# Exploring a nanobody interface with LptE

Target, the LPS-assembly lipoprotein LptE from unclassified Nitrospinota (possibly a single domain): MSFFTRCLLLIAHCSLLFTACGYNLVGRGASLQPHIKTISIPIFQNKSGEPNIEFEITNRIRDGFIEDGRLKMMGDGDSDLILNGEIIRYSLKPVAFDSRDNATEYWVEIGVMIKLEDRAKDNVILQQELYTKWDYKVSQSVTETDIQRLEAIRQAGKKLAQEIVNIVIEGF

Starting binder, a nanobody of 113 residues: QVQLQESGGGLVQPGGSLRLSCAASGTILASRDMGWYRQAPGKERELVASIDSNGFKDYAESVEGRFTISRDNVKNTLYLQMNSLKPEDTAMYYCRDVNGDSWGQGTQVTVSS

Predicted starting complex, target first:
């Protein structure tokens, strides 16, 4: 009786004061001050060893900020924020095998290093590594399997984009 | 020739723990992407956990938080610590170079109520 009643009362008080969970303890006061309205995202440097994925990954991240809409996407050079990135990992990993020892499913794993800079203050707001994975199934042809792999890269990029937008915009 | 010998399987009650070992010869595990796979009756072999040459670890969603992959480079041995075992974890367990083409004999894990 007392435990659930206490939790309900605490939740109610925390709802009012936690709107103080918007306490401004987390990032809100630093990254989205009133002068910050624009962001540029140069094409990520590809250090992964897998050629030609940097445009896909970068474009998915750019799309994430465009969909969010709180920061205006700018071309290079003259924005309030710059998000630089490196693709530091690309890996295909067979994750299921049939009875003939043929791989039937893979993970595409993608890692990036991101660095967000506030150009007005000339300081680094954050720098961190982010990793994601997306699975795809082997199809009956090599060509169709490669299409599935490329789609998995696109989906992994969308997942990275959601995480990056969340980190930058909402100050998590 | 690469040889992988799994051991440490057994019969355990739900909630129990087991530690699997994979002793390797003919290769250096530290330089390879290694994985534990499992196969339940009537199912495909599926990846449970992997560790690459840099120590980057991945887990299947069904075991994340309960299983831990690790490697002892001195003993050239791969481990799978399995905690909070469930009947669904019942399977033959295999270690393997993720990019290789050979399987060991496997070790049976049975989790029964």
């Amino acid at each position: 009786m007392s435990f659930f009643t206490r939790c309900l009362l605490l939740i109610a008080h925390c709802s009012l004061l936690f709107t103080a969970c918007g306490y401004n303890l987390v990032g809100r006061g630093a990254s989205l001050q009133p002068h910050i309205k624009t962001i540029s995202i140069p094409i990520f440097q590809n250090k992964s060893g897998e050629p030609n994925i940097e445009f896909e990954i970068t474009n998915r991240i750019r799309d994430g900020f465009i969909e969010d809409g709180r920061l205006k996407m700018m071309g290079d050079g003259d924005s309030d924020l710059i998000l630089n990135g490196e693709i530091i990992r690309y890996s295909l990993k067979p994750v299921a095998f049939d009875s003939r020892d043929n791989a039937t499913e893979y993970w595409v794993e993608i890692g990036v290093m991101i660095k967000l800079e506030d150009r007005a203050k000339d300081n680094v707001i954050l720098q961190q590594e982010l990793y994601t994975k997306w699975d795809y199934k082997v199809s009956q042809s090599v060509t169709e399997t490669d299409i599935q792999r490329l789609e998995a890269i696109r989906q992994a990029g969308k997942k990275l984009a959601q995480e990056i937008v969340n980190i930058v915009i909402e100050g998590f | 020739q690469v040889q992988l010998q799994e051991s440490g399987g057994g019969l355990v009650q739900p909630g129990g723990s087991l530690r699997l070992s994979c002793a390797a010869s003919g290769t250096i595990l530290a330089s390879r992407d290694m994985g534990w796979y499992r196969q339940a009756p009537g199912k495909e072999r599926e990846l449970v956990a992997s560790i690459d040459s840099n120590g980057f670890k991945d887990y299947a969603e069904s075991v994340e938080g309960r299983f831990t992959i690790s490697r002892d480079n001195v003993k050239n041995t791969l481990y799978l610590q399995m905690n909070s075992l469930k009947p669904e974890d019942t399977a033959m367990y295999y270690c393997r170079d993720v990019n290789g083409d050979s399987w060991g004999q496997g070790t049976q894990v049975t989790v029964s109520s």

The target site comprises strand residues Arg89, Lys93, Pro94, Val95, Ala96, Phe97, Thr104, Trp107, Glu109, Tyr131 and Lys133, with loop residues Asp98 and Asp101. The binder meets it through its framework and its CDR2 and CDR3 loops. Numbering runs sequentially along each chain and follows no antibody scheme.

All structures and binding effects here are computed, and only experiments could confirm them. Each variant mutates the best design so far, initially the starting binder, and is compared with it.

## p.Asp58Glu

Binder Asp58, in CDR2, forms salt bridges with target Lys93 and Lys133 and rests against Trp107, near the like-charged Glu109. Does binding go down with the longer glutamate?

Prediction: No, it stays level, and the mutation is not kept. Glu58 loses the Lys93 bridge but holds on to Lys133 and Trp107. Preserving the negative charge probably makes the swap tolerable.

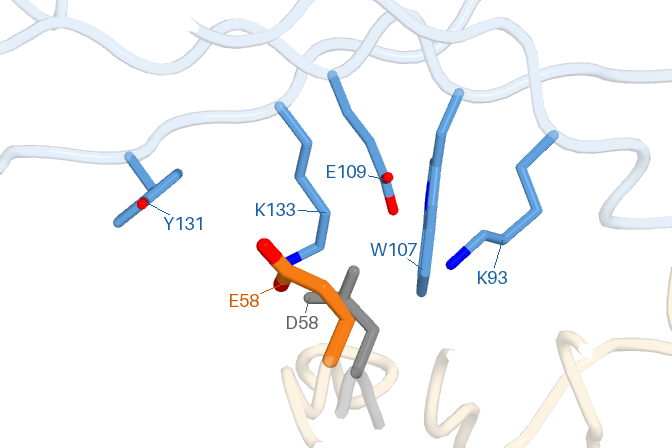
Close-up of p.Asp58Glu with target Lys93, Trp107 and Lys133, showing the old side chain in gray, the new in orange and target residues in blue. These views use one predicted model apiece and draw its polar contacts as dashes; only those that persist from model to model count as bonds in the text.

## p.Asp58Glu + p.Val98Ile + p.Gly100Ser

The same swap at the lysine-bridging Asp58 joins two CDR3 mutations. Binder Val98 lies against target Lys93 and Pro94, while Gly100 has no steady contact. Is it correct to say this variant outperforms the best design so far?

Prediction: Incorrect; it falls far short, with no reliable binding geometry. Since Glu58 alone is tolerated, the CDR3 mutations or the combination seem responsible. Replacing a flexible glycine might strain the loop.

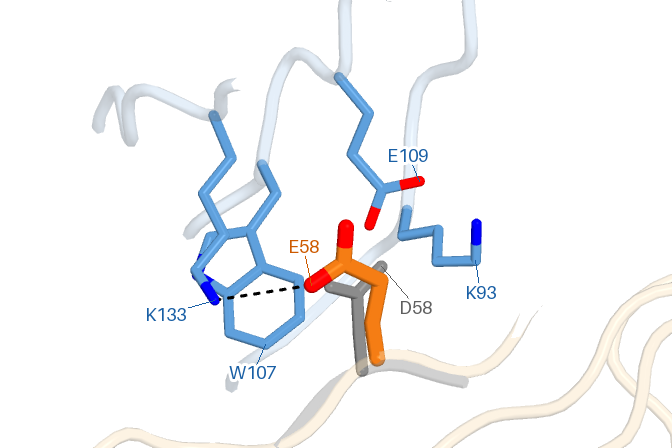
The p.Asp58Glu mutation with target Lys93, Trp107 and Lys133.

## p.Tyr59Gln

Binder Tyr59, in CDR2, hydrogen-bonds to target Lys133 through its backbone. How does glutamine affect recognition of the target?

Prediction: Recognition looks essentially the same, so Tyr59 stays. Gln59 makes the same bond, which needs no particular side chain. Neighbouring binder Asp58 gives up its bridge to target Lys93 and leans on Lys133.

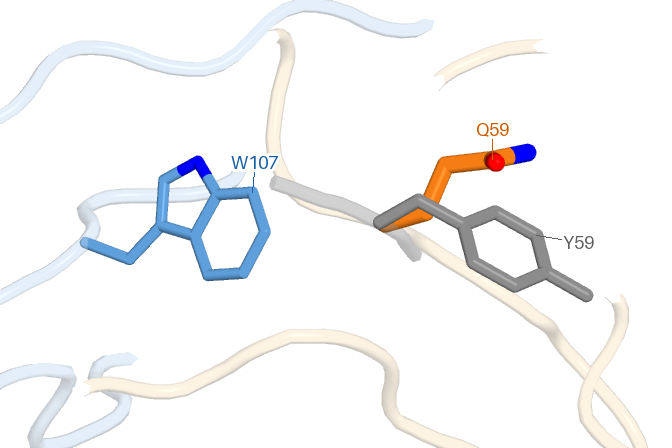
The p.Tyr59Gln mutation with target Trp107.

## p.Arg96Tyr + p.Val98Lys

In CDR3, binder Arg96 lies against target Phe97 and pairs with target Asp101, while Val98 touches Lys93 and Pro94. Would tyrosine and lysine strengthen the grip?

Prediction: No, they weaken it, and the binder's placement becomes uncertain. Tyrosine cannot form the salt bridge, and Lys98 would bring a positive charge near target Lys93. Either could contribute.

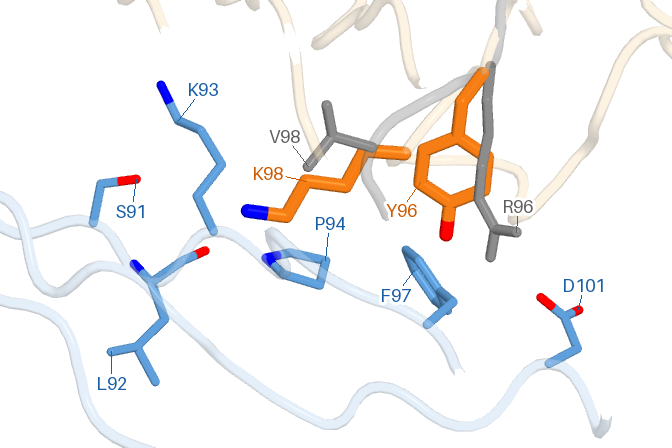
The p.Arg96Tyr + p.Val98Lys variant laid onto the earlier design's pose, with target Lys93, Pro94, Phe97 and Asp101.

## p.Asp52Asn + p.Arg96Lys

Binder Asp52, in CDR2, forms a salt bridge with target Arg89, and Arg96 contacts target Phe97 and Asp101. What do these mutations do to complex formation?

Prediction: It is about unaffected, and neither is kept. Asn52 only grazes Arg89, Lys96 only grazes Phe97, and binder Tyr59 loses its bond to target Lys133. Both salt bridges vanish, suggesting that neither is essential.

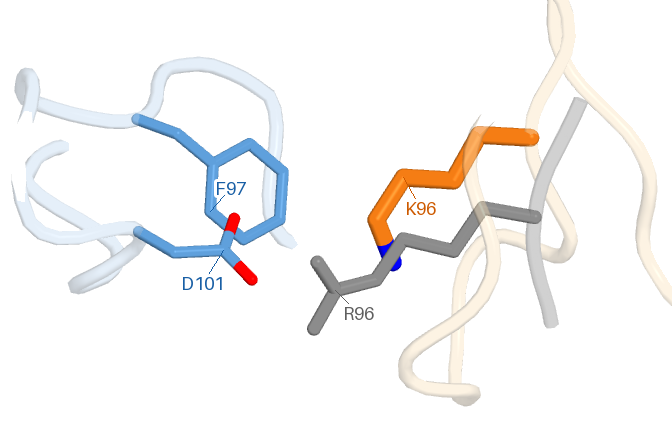
The p.Arg96Lys mutation with target Phe97 and Asp101.

## p.Asp58Leu + p.Val98Leu + p.Asp101Asn

Binder Asp58 bridges the target lysines, and Val98 touches target Lys93 and Pro94. The binder's Asp101, in CDR3, just brushes the target's Asp101. Does binding go down after these mutations?

Prediction: Yes, it goes down, and no convincing complex emerges. Leucine at 58 would leave the lysines without their acidic partner, a plausible cost that cannot be separated from the other mutations.

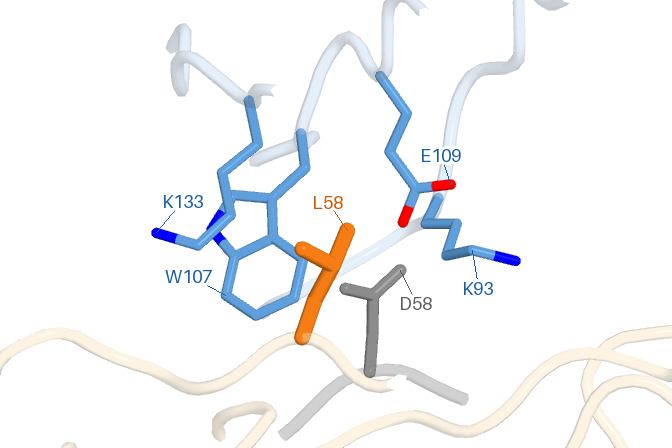
The p.Asp58Leu mutation with target Lys93, Trp107 and Lys133.

## p.Val98Gln

Binder Val98 offers a small hydrophobic surface to target Lys93 and Pro94. Does a polar glutamine outperform it?

Prediction: No, performance is on par, and valine stays. Gln98 scarcely reaches Lys93. Binder Arg96 also loses its bridge to target Asp101, and binder Glu44 its contact with target Asp98. These contacts appear to matter little.

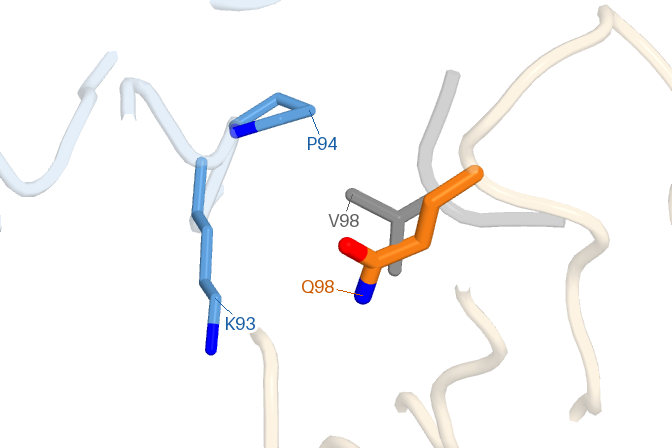
The p.Val98Gln mutation with target Lys93 and Pro94.

## p.Phe56Leu

The ring of binder Phe56, in CDR2, sits against target Arg89 and Tyr131. What is the effect of leucine on recognition?

Prediction: Recognition hardly changes, so Phe56 remains. Leu56 touches only Tyr131, while binder Leu47 and Ser50 gain packing against target Lys93. A nonaromatic hydrophobic side chain seems sufficient here.

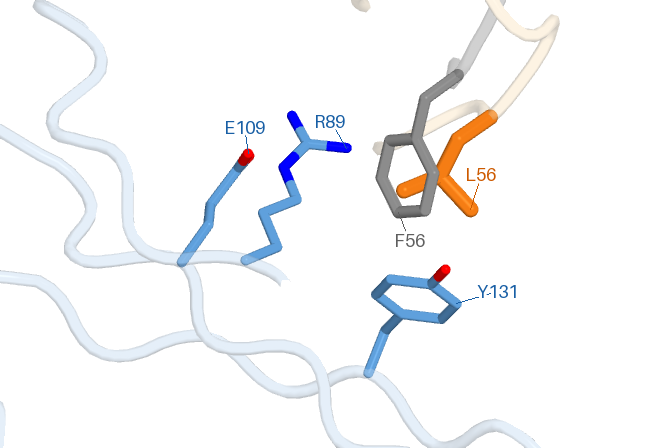
The p.Phe56Leu mutation with target Arg89 and Tyr131.

## p.Asp58Lys + p.Val98Leu

Binder Asp58 pairs with target Lys93 and Lys133 near Glu109, and Val98 touches Lys93 and Pro94. Would lysine and leucine tighten the grip?

Prediction: No, they weaken it greatly, leaving no dependable placement. Lys58 might attract Glu109, but it would face two positive charges. That repulsion is a likely cause, though Leu98 may contribute.

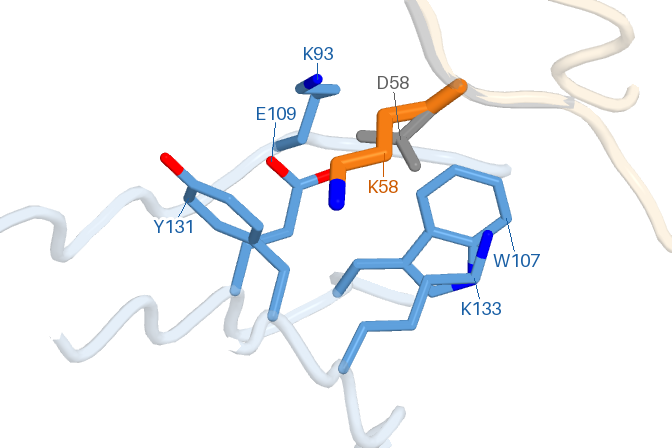
The p.Asp58Lys mutation, in the variant laid onto the earlier design's pose, with target Lys93, Glu109 and Lys133.

## p.Phe56Ile + p.Asp58Asn + p.Arg96Asp

Binder Phe56 contacts target Arg89 and Tyr131, Asp58 bridges the lysines, and Arg96 meets target Phe97 and Asp101. How does complex formation respond to replacing all three?

Prediction: It is strongly disfavoured, and the model settles on no clear arrangement. Asn58 lacks the charge that complements the lysines, and Asp96 could repel target Asp101. The individual effects are unresolved.

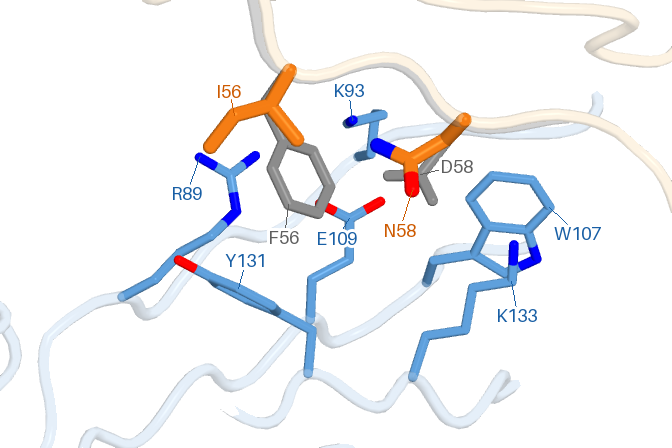
The p.Phe56Ile and p.Asp58Asn mutations, in the variant laid onto the earlier design's pose, with target Arg89, Lys93, Tyr131 and Lys133.

## p.Ser50Gly + p.Arg96Gln

Binder Ser50, in CDR2, hydrogen-bonds to target Lys93, and Arg96 contacts target Phe97 and Asp101. Does binding drop with glycine and glutamine?

Prediction: Yes, steeply, and the binder cannot be placed with confidence. Glycine removes the hydroxyl that meets Lys93, and glutamine removes a charge. Other variants tolerate losing the Arg96 bridge, so that loss alone seems an insufficient explanation.

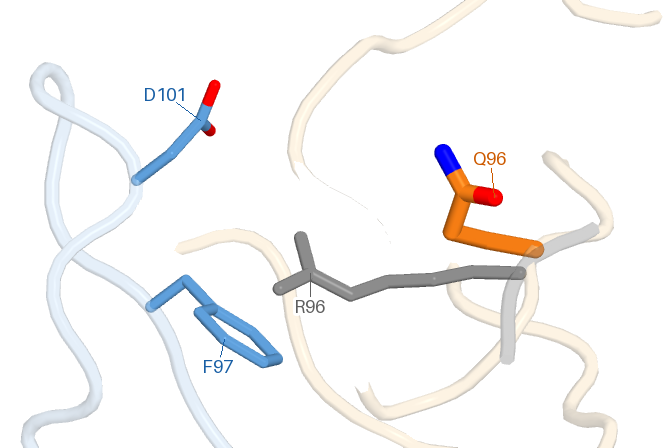
The p.Arg96Gln mutation with target Phe97 and Asp101.

## p.Ile28Thr

Binder Ile28, in CDR1, has no steady contact with the target. Is it correct to say the threonine variant outperforms the best design so far?

Prediction: Correct, and p.Ile28Thr is carried forward. Thr28 makes no steady contact either, so contacts do not explain the gain. A smaller, more polar residue may suit the loop itself.

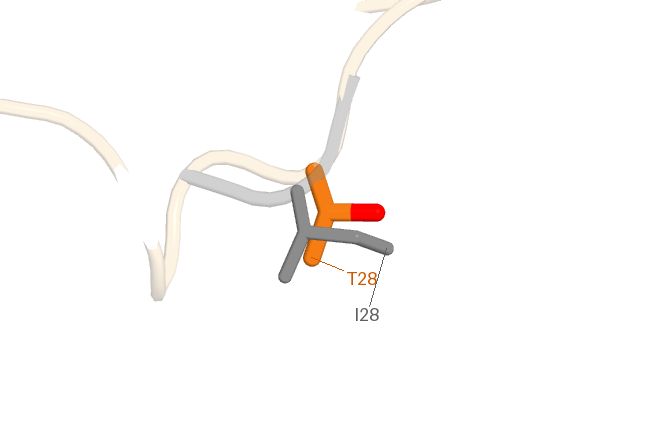
The p.Ile28Thr mutation, with no target residue close enough to draw.

## p.Leu29Ile + p.Arg32Ser

Binder Leu29 and Arg32, in CDR1, make no lasting contact with the target. What do isoleucine and serine do to recognition?

Prediction: Recognition improves, and both join Thr28 in the best design so far. Neither new residue engages the target, so the effect is presumably indirect, perhaps through loop shape or reduced positive charge. Neither can be credited alone.

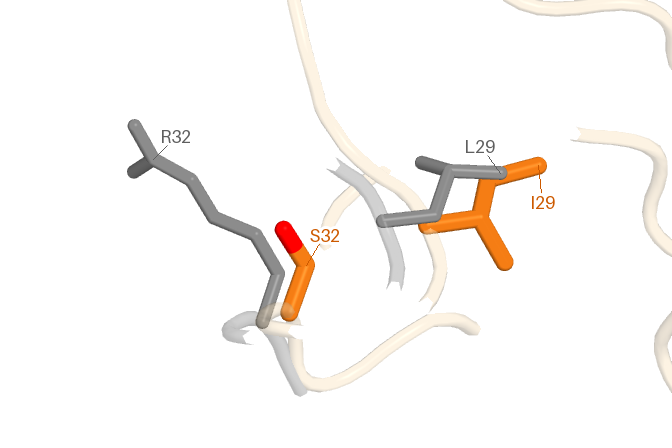
The p.Leu29Ile and p.Arg32Ser mutations, with no target residue close enough to draw.

## p.Phe56Tyr + p.Val98His

Binder Phe56 rests against target Arg89 and Tyr131, and Val98 now touches just Pro94. Would tyrosine and histidine strengthen the grip?

Prediction: No, the grip weakens. Tyr56 retains both contacts, His98 only skims Pro94, and binder Asp58 loses its bridge to target Lys93. Similar losses are tolerated in earlier variants, so the contacts do not clearly explain this decline.

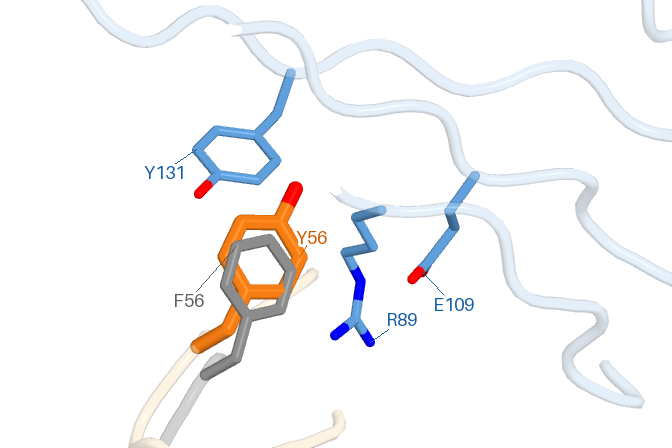
The p.Phe56Tyr mutation with target Arg89, Glu109 and Tyr131.

## p.Asp58Ser + p.Tyr59Gln

Binder Asp58 bridges target Lys93 and Lys133, and the Tyr59 backbone also bonds to Lys133. How does complex formation fare with serine and glutamine?

Prediction: It is heavily disfavoured, with no trustworthy binding geometry. Gln59 alone is neutral in the starting binder, which points toward Ser58, probably because it cannot offset the lysines' charge.

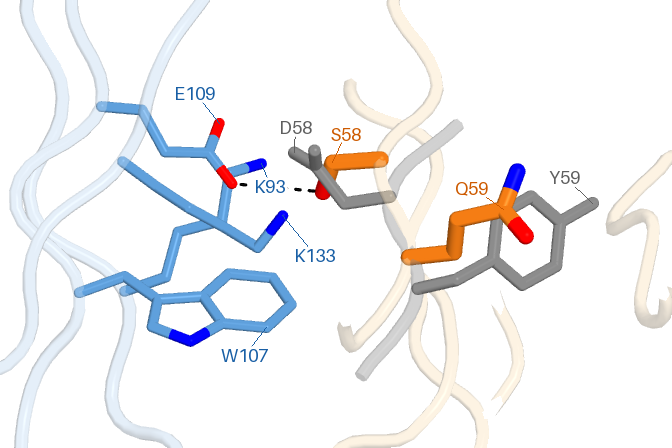
The p.Asp58Ser and p.Tyr59Gln mutations with target Lys93, Trp107 and Lys133.

## p.Lys57Ile + p.Val98Ile + p.Asn99Asp

Binder Lys57, in CDR2, has no steady target contact. In CDR3, Val98 sits against target Pro94, which Asn99 lightly brushes. Does binding go down after these mutations?

Prediction: No, it goes up, and all three are carried forward. Ile98 keeps the Pro94 contact, while Ile57 and Asp99 make no steady ones. A more negative binder may suit the site's lysines and arginine, but no mutation is isolated. Ile98 also appears in the much poorer variant containing Ser100, so its context seems to matter.

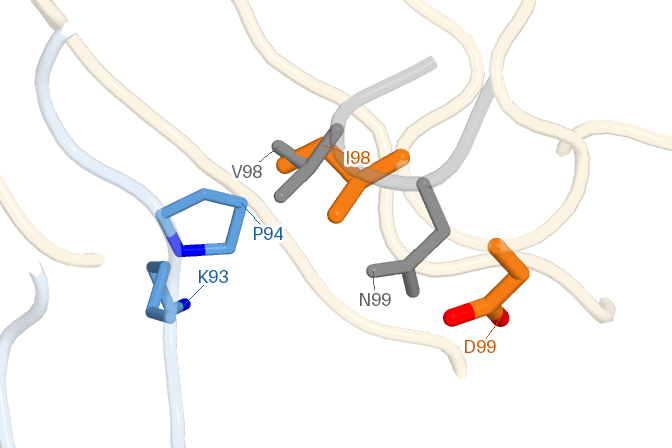
The p.Val98Ile and p.Asn99Asp mutations with target Lys93 and Pro94.

## p.Phe56Gly + p.Asp58Met

Binder Phe56 covers target Arg89 and Tyr131, while Asp58 pairs with the lysines beside Trp107. Does a variant with glycine and methionine outperform the best design so far?

Prediction: No, it underperforms by a wide margin. Gly56 has no steady contact, and Met58 lies against target Trp107, Glu109 and Lys133 without salt bridges. The new packing apparently cannot replace the lost ring and charge.

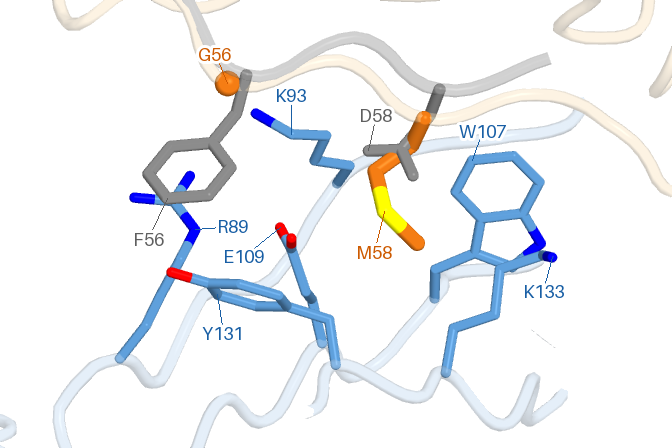
The p.Phe56Gly and p.Asp58Met mutations with target Arg89, Trp107, Tyr131 and Lys133.

## p.Asp58Trp

Binder Asp58 touches target Trp107 and bridges Lys93 and Lys133, close to Glu109. How does a large aromatic residue affect recognition?

Prediction: Recognition suffers badly, and Asp58 stays. Trp58 presses against Trp107 and Lys133, but both salt bridges are gone. This single mutation isolates position 58. Bulk may contribute, but lost negative charge is common to every replacement here except the tolerated glutamate.

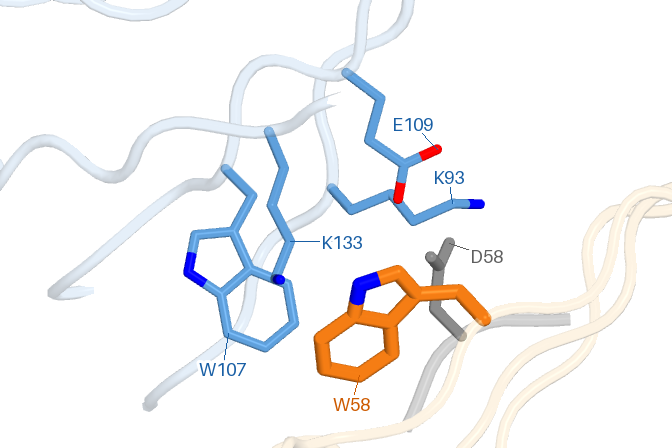
The p.Asp58Trp mutation with target Lys93, Trp107 and Lys133.

## The final design

The best design overall carries p.Ile28Thr + p.Leu29Ile + p.Arg32Ser + p.Lys57Ile + p.Val98Ile + p.Asn99Asp: QVQLQESGGGLVQPGGSLRLSCAASGTTIASSDMGWYRQAPGKERELVASIDSNGFIDYAESVEGRFTISRDNVKNTLYLQMNSLKPEDTAMYYCRDIDGDSWGQGTQVTVSS

It is predicted to bind far better than the starting binder, with moderate confidence in the interface. Among the mutated residues, only Ile98 steadily touches the target. The unmutated binder Asp33 now forms a salt bridge with target Lys93.

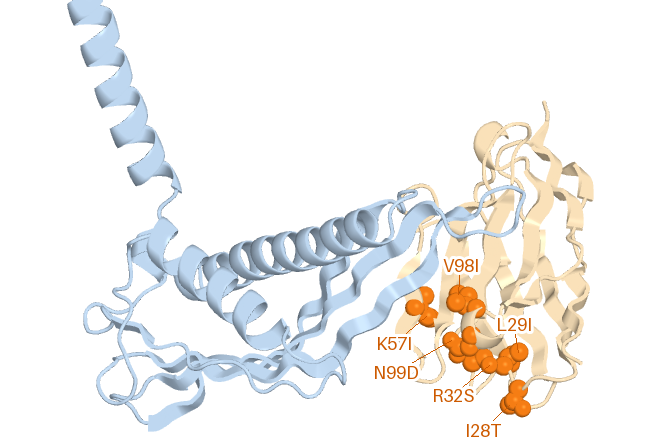
The whole final complex, with the target in pale blue, the binder in pale orange and side chains that differ from the start as orange spheres.

## What this target wants from a binder

The predictions most clearly favour an acidic residue at binder position 58, facing target Lys93 and Lys133 despite nearby Glu109. They also support keeping Ser50 beside Lys93, and phenylalanine or leucine at 56 against target Tyr131. Arginine or lysine suits binder position 96 beside target Phe97, and valine or isoleucine suits 98 against Pro94, though glutamine is tolerated there.

The framework supplies much of the modelled interface and is never varied. Binder Arg45 and Leu47 make backbone hydrogen bonds with target Phe97 and Val95, respectively. Binder Tyr37, Glu44 and Trp103 gather around Phe97, and Leu47 lies against target Trp107.

The predictions favour preserving this core while tuning residues outside direct contact, in CDR1 and at positions 57 and 99, possibly toward less positive charge. They argue against neutral or positive residues at 58 and, less conclusively, against glycine at 50 or 56 and tyrosine, glutamine or aspartate at 96.